Designing a minibinder against a putative transposase

The target is a putative transposase from an unclassified Candidatus Arthromitus, and the sequence used may be only one domain of the protein. Its binding site consists mainly of strands and loops, where arginines and lysines lie among hydroxyl-bearing and aromatic side chains.

Target sequence: MDNIKVTDIDIKIESKEDIINYLKSTDRIDYNALINIFKSNDEIILSRKEIISLLKIINDKSNRRCPYCDSRFISRHQKYTKYKDGVTKERFRCKECRKTFSDTTNTIFHNAKLPFEKIQMCVKEVTSDNTIRKAAKNLDISVPTAFYMKHKILNNKVAVDI

Starting binder sequence: SKKLEERYAQSKELKKRLEGKSSDEKSDILDEFRNYLWELVEESEREKYDDIFDRLWQMVDEEGASAEEIVNEFIAFLKQ

Computed backbone of the complex, before any changes:
Amino acid sequence: MDNIKVTDIDIKIESKEDIINYLKSTDRIDYNALINIFKSNDEIILSRKEIISLLKIINDKSNRRCPYCDSRFISRHQKYTKYKDGVTKERFRCKECRKTFSDTTNTIFHNAKLPFEKIQMCVKEVTSDNTIRKAAKNLDISVPTAFYMKHKILNNKVAVDI
Amino acid sequence: SKKLEERYAQSKELKKRLEGKSSDEKSDILDEFRNYLWELVEESEREKYDDIFDRLWQMVDEEGASAEEIVNEFIAFLKQ
């Protein structure tokens, strides 16, 4: 199993638990670290639940900021959700601009038209040397969708990372 | 009233946006729609609007509601 470079530290990733443990461990874990794991690895596919749980951890560690106005004054908005077990996105409200957002806002998983697992696979494919047509074929998606995903992935900055 | 007619027109547009979408897409579309309406709604009504959007999100996230079901619930709220 090849080492995968994430930020400045080499880690050995052999299982889902390695990814989860690395991202749950401390200090400099952010959304870019998650994306870099996806760029380097298409053999260990995280589920939607796992991805949302990791985004929650990343957002919590970065002291959440409003993706619209960058305010740090955020409150939890969700009144009626029965379960916070990692399968539903949490919603927040900015106290300054009053807009709501979720764990996936400003990520490649926002407005997900593909299953999260396939979006994860897109990251490696669209950041490789492959043409858009080759990427679409490898992912079994339309060329317009592959182009959309490439644009979304390459232009998505970690705006919620503090 | 004129505001109510605007809300009905906005509800028709919402239905079009929600049709054929995944639950994750619908959830995010509802965030956008709520954030759009927030600036148009009077302060005294904002808590009621937050309550209805919490219900709409529950319908999407927990019940797998269709575009029609979501919009009918919102229209029922408007008639109150």
């Amino acid at each position: 199993m090849d080492n995968i470079k994430v930020t400045d530290i080499d880690i050995k990733i052999e299982s889902k638990e390695d990814i989860i443990n690395y991202l749950k461990s401390t200090d400099r874990i952010d959304y870019n670290a998650l994306i870099n794991i996806f760029k380097s690895n298409d053999e260990i596919i995280l589920s939607r639940k796992e991805i949302i749980s990791l985004l929650k951890i990343i957002n919590d560690k970065s002291n959440r900021r409003c993706p619209y106005c960058d305010s740090r004054f955020i409150s939890r908005h969700q009144k009626y959700t029965k379960y916070k077990d990692g399968v539903t996105k949490e919603r927040f409200r900015c106290k300054e601009c009053r807009k709501t957002f979720s764990d996936t806002t400003n990520t490649i998983f926002h407005n997900a038209k593909l299953p999260f697992e396939k979006i994860q696979m897109c990251v490696k494919e669209v950041t490789s040397d492959n043409t858009i047509r080759k990427a679409a074929k490898n992912l079994d998606i339309s060329v317009p969708t592959a182009f959309y995903m490439k644009h979304k992935i390459l232009n998505n900055k970690v705006a919620v990372d503090i | 009233s004129k505001k109510l007619e605007e809300r009905y027109a906005q509800s028709k547009e919402l239905k079009k946006r929600l049709e054929g979408k995944s639950s994750d897409e619908k959830s995010d579309i509802l965030d956008e729609f709520r954030n759009y309406l927030w600036e148009l709604v009077e302060e005294s009504e904002r808590e009621k609007y937050d309550d209805i959007f919490d219900r709409l999100w529950q319908m999407v996230d927990e019940e797998g509601a269709s575009a029609e079901e979501i919009v009918n619930e919102f229209i029922a709220f408007l008639k109150q």

All complexes described here are models, and the binding outcomes are predictions drawn from them, not measurements. The 80-residue binder meets the target chiefly through helices 2 and 3. Each mutant is made from, and compared with, the best design so far, called the parent. Mutations are always in the binder.

Asp24→Asn + Asp28→Trp is predicted to weaken binding greatly. In the parent, both helix 2 aspartates form salt bridges with target Lys89, while Asp24 also pairs with target Arg48 and Asp28 hydrogen-bonds to target His110. The mutant has no reliable modeled placement, so new contacts cannot be assigned. Lost charge and added bulk are both plausible causes.

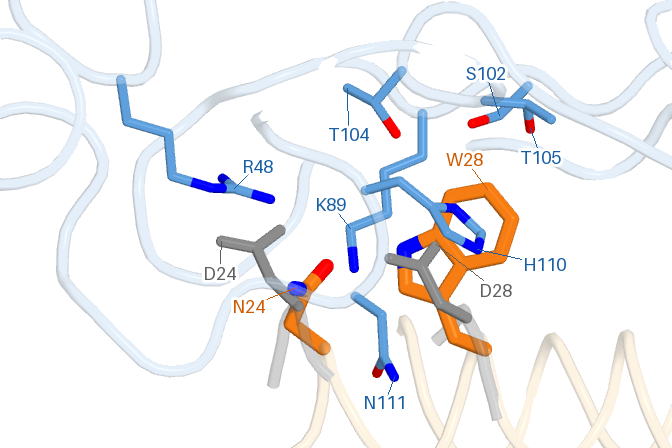
Asp24→Asn + Asp28→Trp near target Arg48, Lys89 and His110, with old side chains in gray, new ones in orange and target residues in blue. Here and below, any dashes link polar atoms that lie close in one sampled model; some don't hold up in repeat predictions, and the text doesn't count them.

Asp31→Gln + Asp50→Trp underperforms badly in silico. Asp31 on helix 2 originally pairs with target Arg91 and hydrogen-bonds to target Thr100, and Asp50 on helix 3 pairs with target Arg93. Neither replacement can form a salt bridge, which may be why no convincing complex emerges.

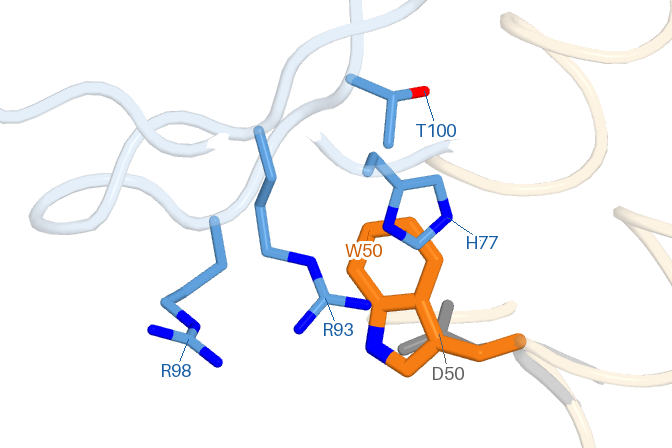
Asp50→Trp, laid onto the parent's pose, beside target His77 and Arg93.

Asp31→Asn + Trp57→Gln is far inferior by the score. Asparagine keeps the size of Asp31 but lacks its charge, while glutamine removes the broad ring on helix 3 that lies against target His77, Arg91 and Thr100. The mutant's position is uncertain, but the combination probably deprives target Arg91 of both a counterion and a packing surface.

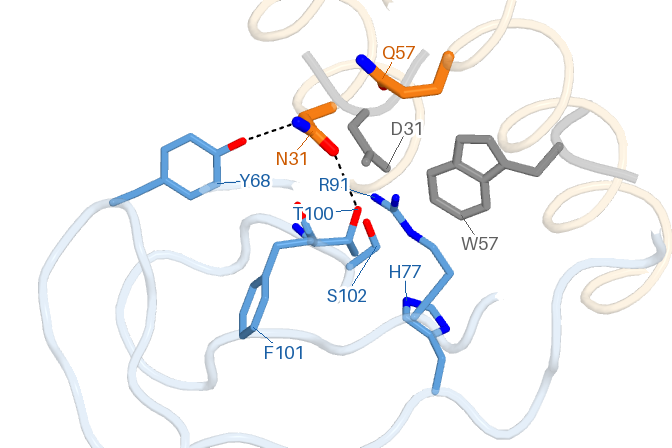
Asp31→Asn + Trp57→Gln with target His77, Arg91 and Thr100.

Asp24→Ser + Trp57→Phe is predicted to impair binding. Serine cannot replace the salt bridges to target Arg48 and Lys89, and phenylalanine, though aromatic, offers less surface than tryptophan. Without a trustworthy pose, these explanations remain inferences. The starting design is still the parent.

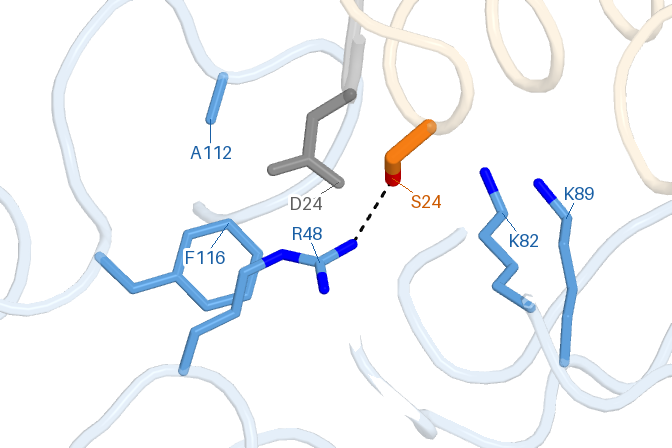
Asp24→Ser near target Arg48, Lys89 and Phe116.

Glu32→Asp + Asp61→Thr is predicted to strengthen binding and becomes the parent. On helix 2, Glu32 only grazes target His110 and Asn111, whereas the shorter aspartate hydrogen-bonds to that histidine. On helix 3, position 61 gives up a salt bridge with target Arg91, and the partly nonpolar threonine rests against target Tyr83.

The binder also shifts. Its Asp24 leaves target Phe116 for Val87, coming near the like-charged target Asp85, and its Asp28 gains a hydrogen bond to target Ser102. The benefit may come from this resettling as much as from either side chain.

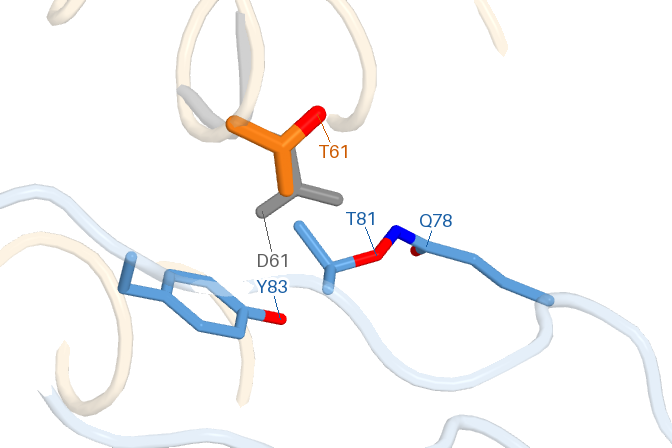
Asp61→Thr near target Gln78, Thr81 and Tyr83, with the old binder laid onto the new pose.

Asp28→Pro + Asp31→Glu is predicted to destabilize the complex severely. In the parent, Asp28 pairs with target Lys89 and hydrogen-bonds to target Ser102 and Thr104. Proline can do neither and is likely to distort helix 2. Glutamate retains the charge facing target Arg91 but lengthens the side chain. The model yields no dependable arrangement, and the two effects cannot be separated.

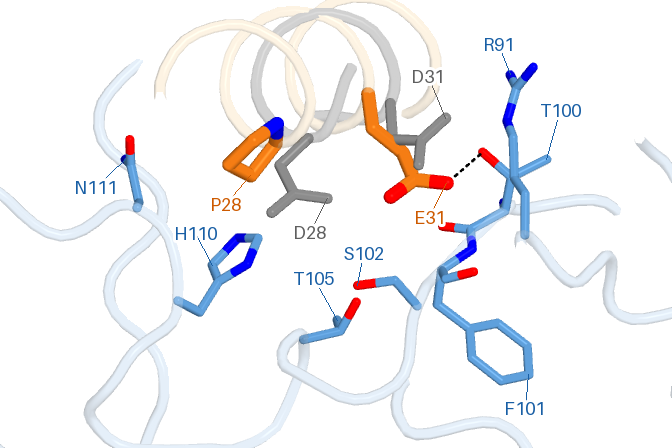
Asp28→Pro + Asp31→Glu with target Arg91, Thr100 and Ser102.

Ser22→Pro + Ser23→Gln outperforms the parent in silico, and both mutations are carried forward. In the loop before helix 2, Ser22 hydrogen-bonds to target Asp85; proline instead lies against target Arg48. Position 23, at the start of the helix, touches target Tyr83 before and after, and neighboring Asp24 gains packing and a backbone hydrogen bond with target Lys89. Proline may steady the entrance to the helix, although glutamine could share the credit.

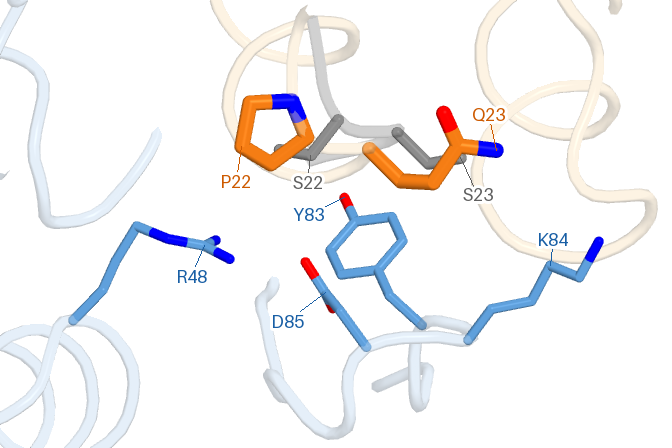
Ser22→Pro + Ser23→Gln beside target Arg48, Tyr83 and Asp85.

With Asp24→Asn + Glu25→Arg, binding is predicted to weaken. Asp24 pairs with target Arg48 and nestles among target Tyr83, Val87 and Lys89, but asparagine merely brushes Arg48. Next to it on helix 2, Glu25 makes little contact, whereas arginine hydrogen-bonds to target Asn111 and packs along target Ala112 and Lys113. Binder Asp28 meanwhile loses its hydrogen bonds to target Ser102 and Thr104 and meets target His110 and Asn111 instead. The new contacts apparently fail to repay these losses.

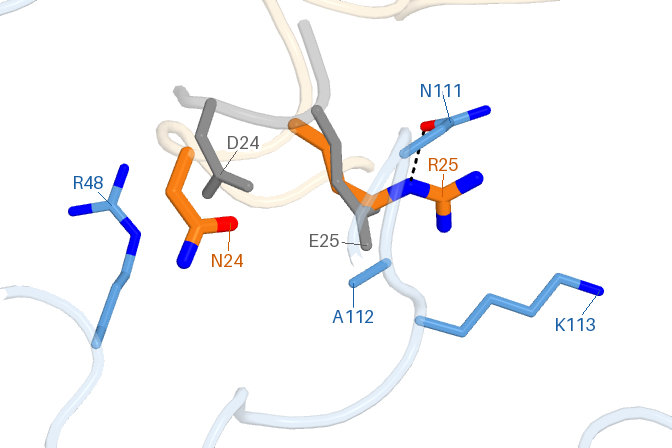
Asp24→Asn + Glu25→Arg near target Arg48, Asn111 and Lys113, with the old binder laid onto the new pose.

Asp28→Phe + Asp54→Glu is predicted to impair binding sharply. Phenylalanine lies against target Lys89, Arg91 and Ser102 but supplies none of the aspartate's polar bonds. On helix 3, Glu54 preserves salt bridges to target Arg91 and Arg93 while losing hydrogen bonds with target His77 and Gln78. Either loss could contribute.

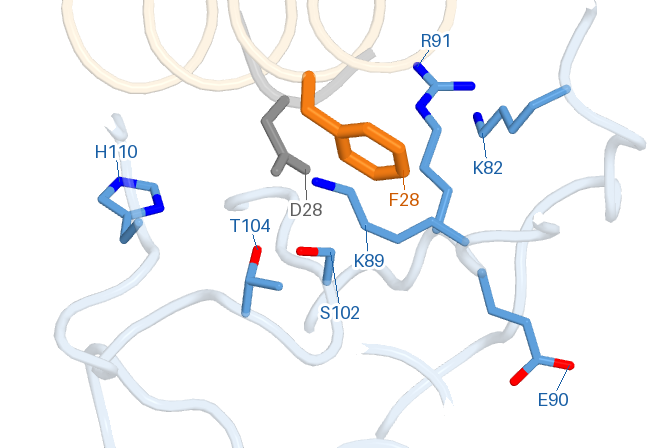
Asp28→Phe among target Lys89, Arg91 and Ser102.

Lys21→Ala + Asp28→Tyr is much inferior to the parent by the score. Loop residue Lys21 scarcely reaches target Ala112, and alanine makes no lasting contact. Tyrosine packs against target Lys89 and Ser102, but its hydroxyl does not restore the salt bridge or hydrogen bonds of Asp28. Position 28 is the likelier cause, although it is not changed alone.

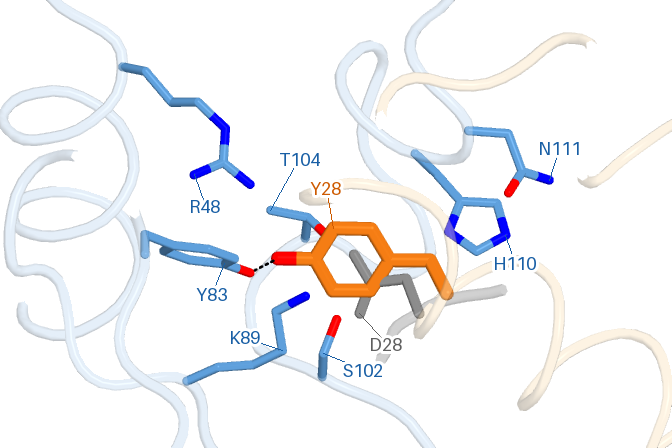
Asp28→Tyr with target Lys89, Ser102 and Thr104.

For Asp28→Trp + Gln58→His, the prediction is a greatly destabilized complex. In a shifted pose, tryptophan hydrogen-bonds to target Thr81 and spreads across target Lys89, Glu90, Arg91 and Ser102. Position 58 on helix 3 loses its faint contact with target Gln78, and binder Pro22 parts from target Arg48. Even extensive packing seems a poor substitute for a small carboxylate suited to a lysine and nearby hydroxyls.

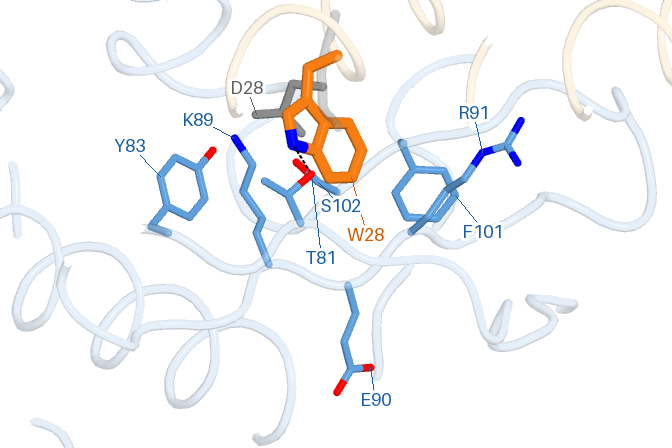
Asp28→Trp beside target Thr81, Lys89, Glu90 and Arg91.

Asp24→Ala + Asp31→Phe underperforms by a wide margin in silico. Nonpolar groups replace the helix 2 acids that pair with target Arg48 and Arg91, and phenylalanine cannot keep the hydrogen bond to target Thr100. The mutant cannot be placed with confidence, consistent with a role for these acids in orienting the helix.

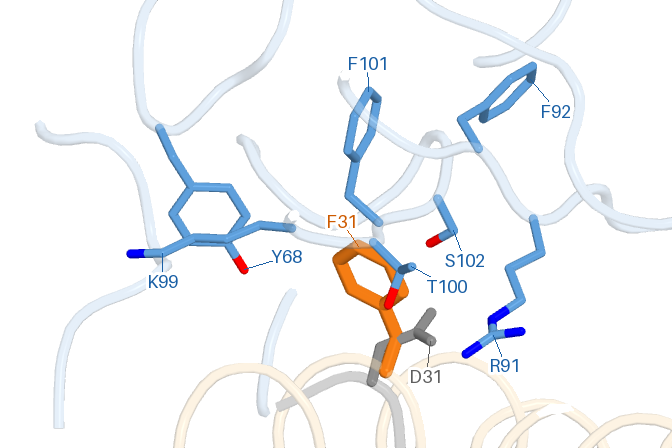
Asp31→Phe, laid onto the parent's pose, near target Arg91 and Thr100.

Asp28→His + Asp32→Gln is predicted to weaken binding drastically. Both new side chains can form hydrogen bonds, but neither is negative like the aspartates facing target Lys89 and His110. No reliable pose is found. Polarity alone is probably insufficient along this stretch of helix 2.

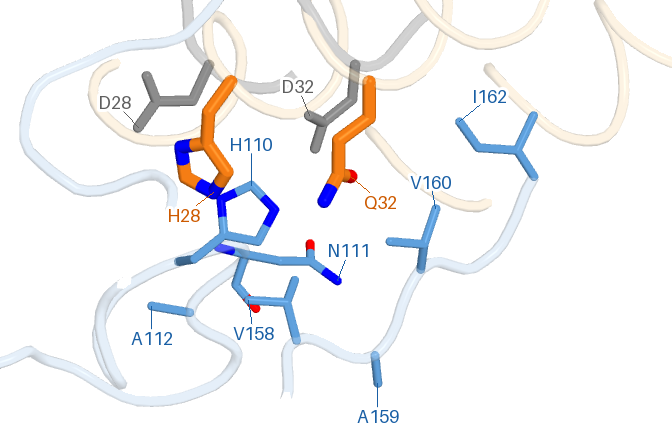
Asp28→His + Asp32→Gln with target His110, Asn111 and Ala112.

Gln58→Glu + Glu62→Leu is predicted to improve binding, and this mutant becomes the parent. Previously, Gln58 only skims target Gln78 and Glu62 has no persistent partner. Both new helix 3 side chains pack against target Tyr80, whose ring plausibly suits leucine and the methylene groups of glutamate. Elsewhere, binder Lys21 gains a hydrogen bond to the backbone of target Ala112, while binder Asp24 loses its backbone hydrogen bond with target Lys89. The gain may come from recruiting two nearly idle positions.

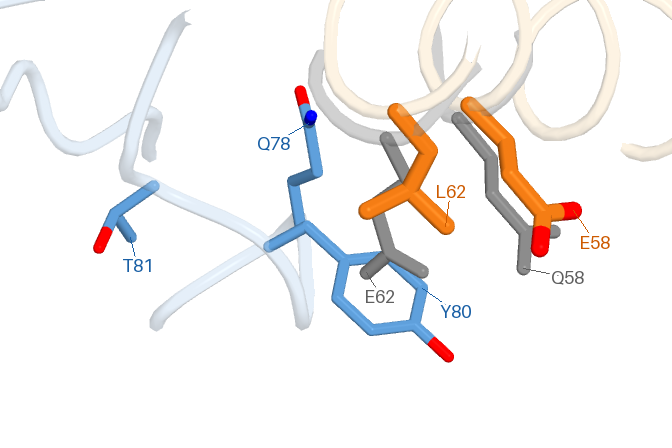
Gln58→Glu + Glu62→Leu near target Gln78, Tyr80 and Thr81.

Lys21→Ala + Arg34→Pro is predicted to destabilize the complex greatly and is not kept. Alanine loses the hydrogen bond to target Ala112. Arg34, despite lying near the positive target Arg93, hydrogen-bonds to the backbone of target Arg98 and rests on target Thr100; proline holds no stable contact. The binder moves, separating its Pro22 and Gln23 from target Arg48 and Tyr83. Disruption of helix 2 by proline is a likely contributor.

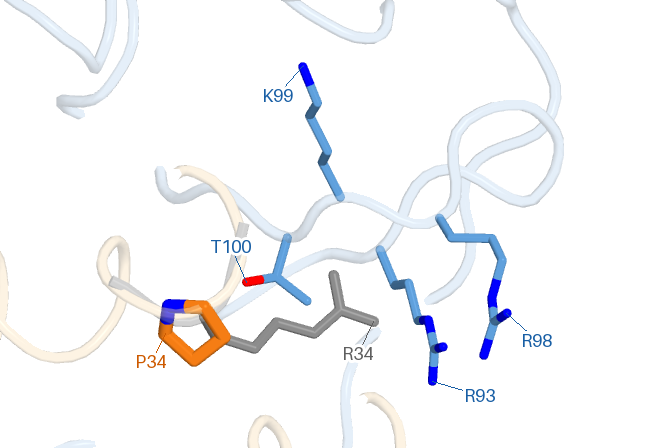
Arg34→Pro beside target Arg93, Arg98 and Thr100.

The best design overall carries Ser22→Pro + Ser23→Gln + Glu32→Asp + Gln58→Glu + Asp61→Thr + Glu62→Leu. It is far superior to the starting design by the score, and its interface is modeled with confidence.

Final binder sequence: SKKLEERYAQSKELKKRLEGKPQDEKSDILDDFRNYLWELVEESEREKYDDIFDRLWEMVTLEGASAEEIVNEFIAFLKQ

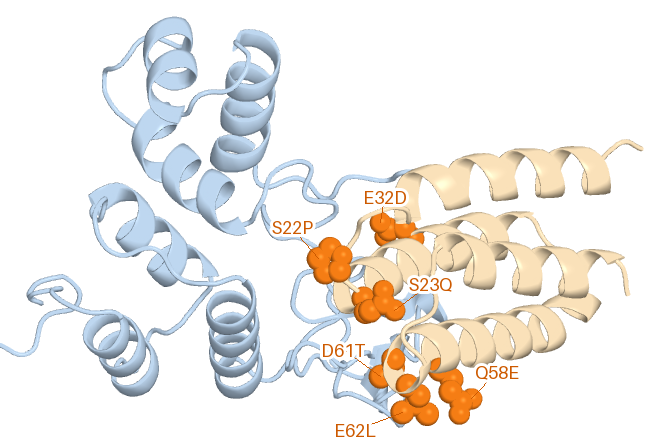
The whole final complex, with the target in pale blue, the binder in pale orange and side chains that differ from the start as orange spheres.

The predictions favor a row of short acids on binder helix 2: Asp24 for target Arg48 and Lys89, Asp28 for target Lys89, Ser102 and Thr104, Asp31 for target Arg91 and Thr100, and Asp32 for target His110 and Asn111. On helix 3, they favor keeping the large ring of Trp57 against target His77, Arg91 and Thr100. Around this core they reward packing, with Pro22 on target Arg48, Gln23 and Thr61 on target Tyr83, and Glu58, Thr61 and Leu62 on target Tyr80.

Because the mutations come in pairs, preferences at single positions are inferred. The predictions argue against neutralizing positions 24, 28 or 31, placing an aromatic ring at 28, shrinking Trp57, or putting proline within helix 2. They favor a binder that keeps its compact carboxylates on an intact helix and adds packing at the edges of the site.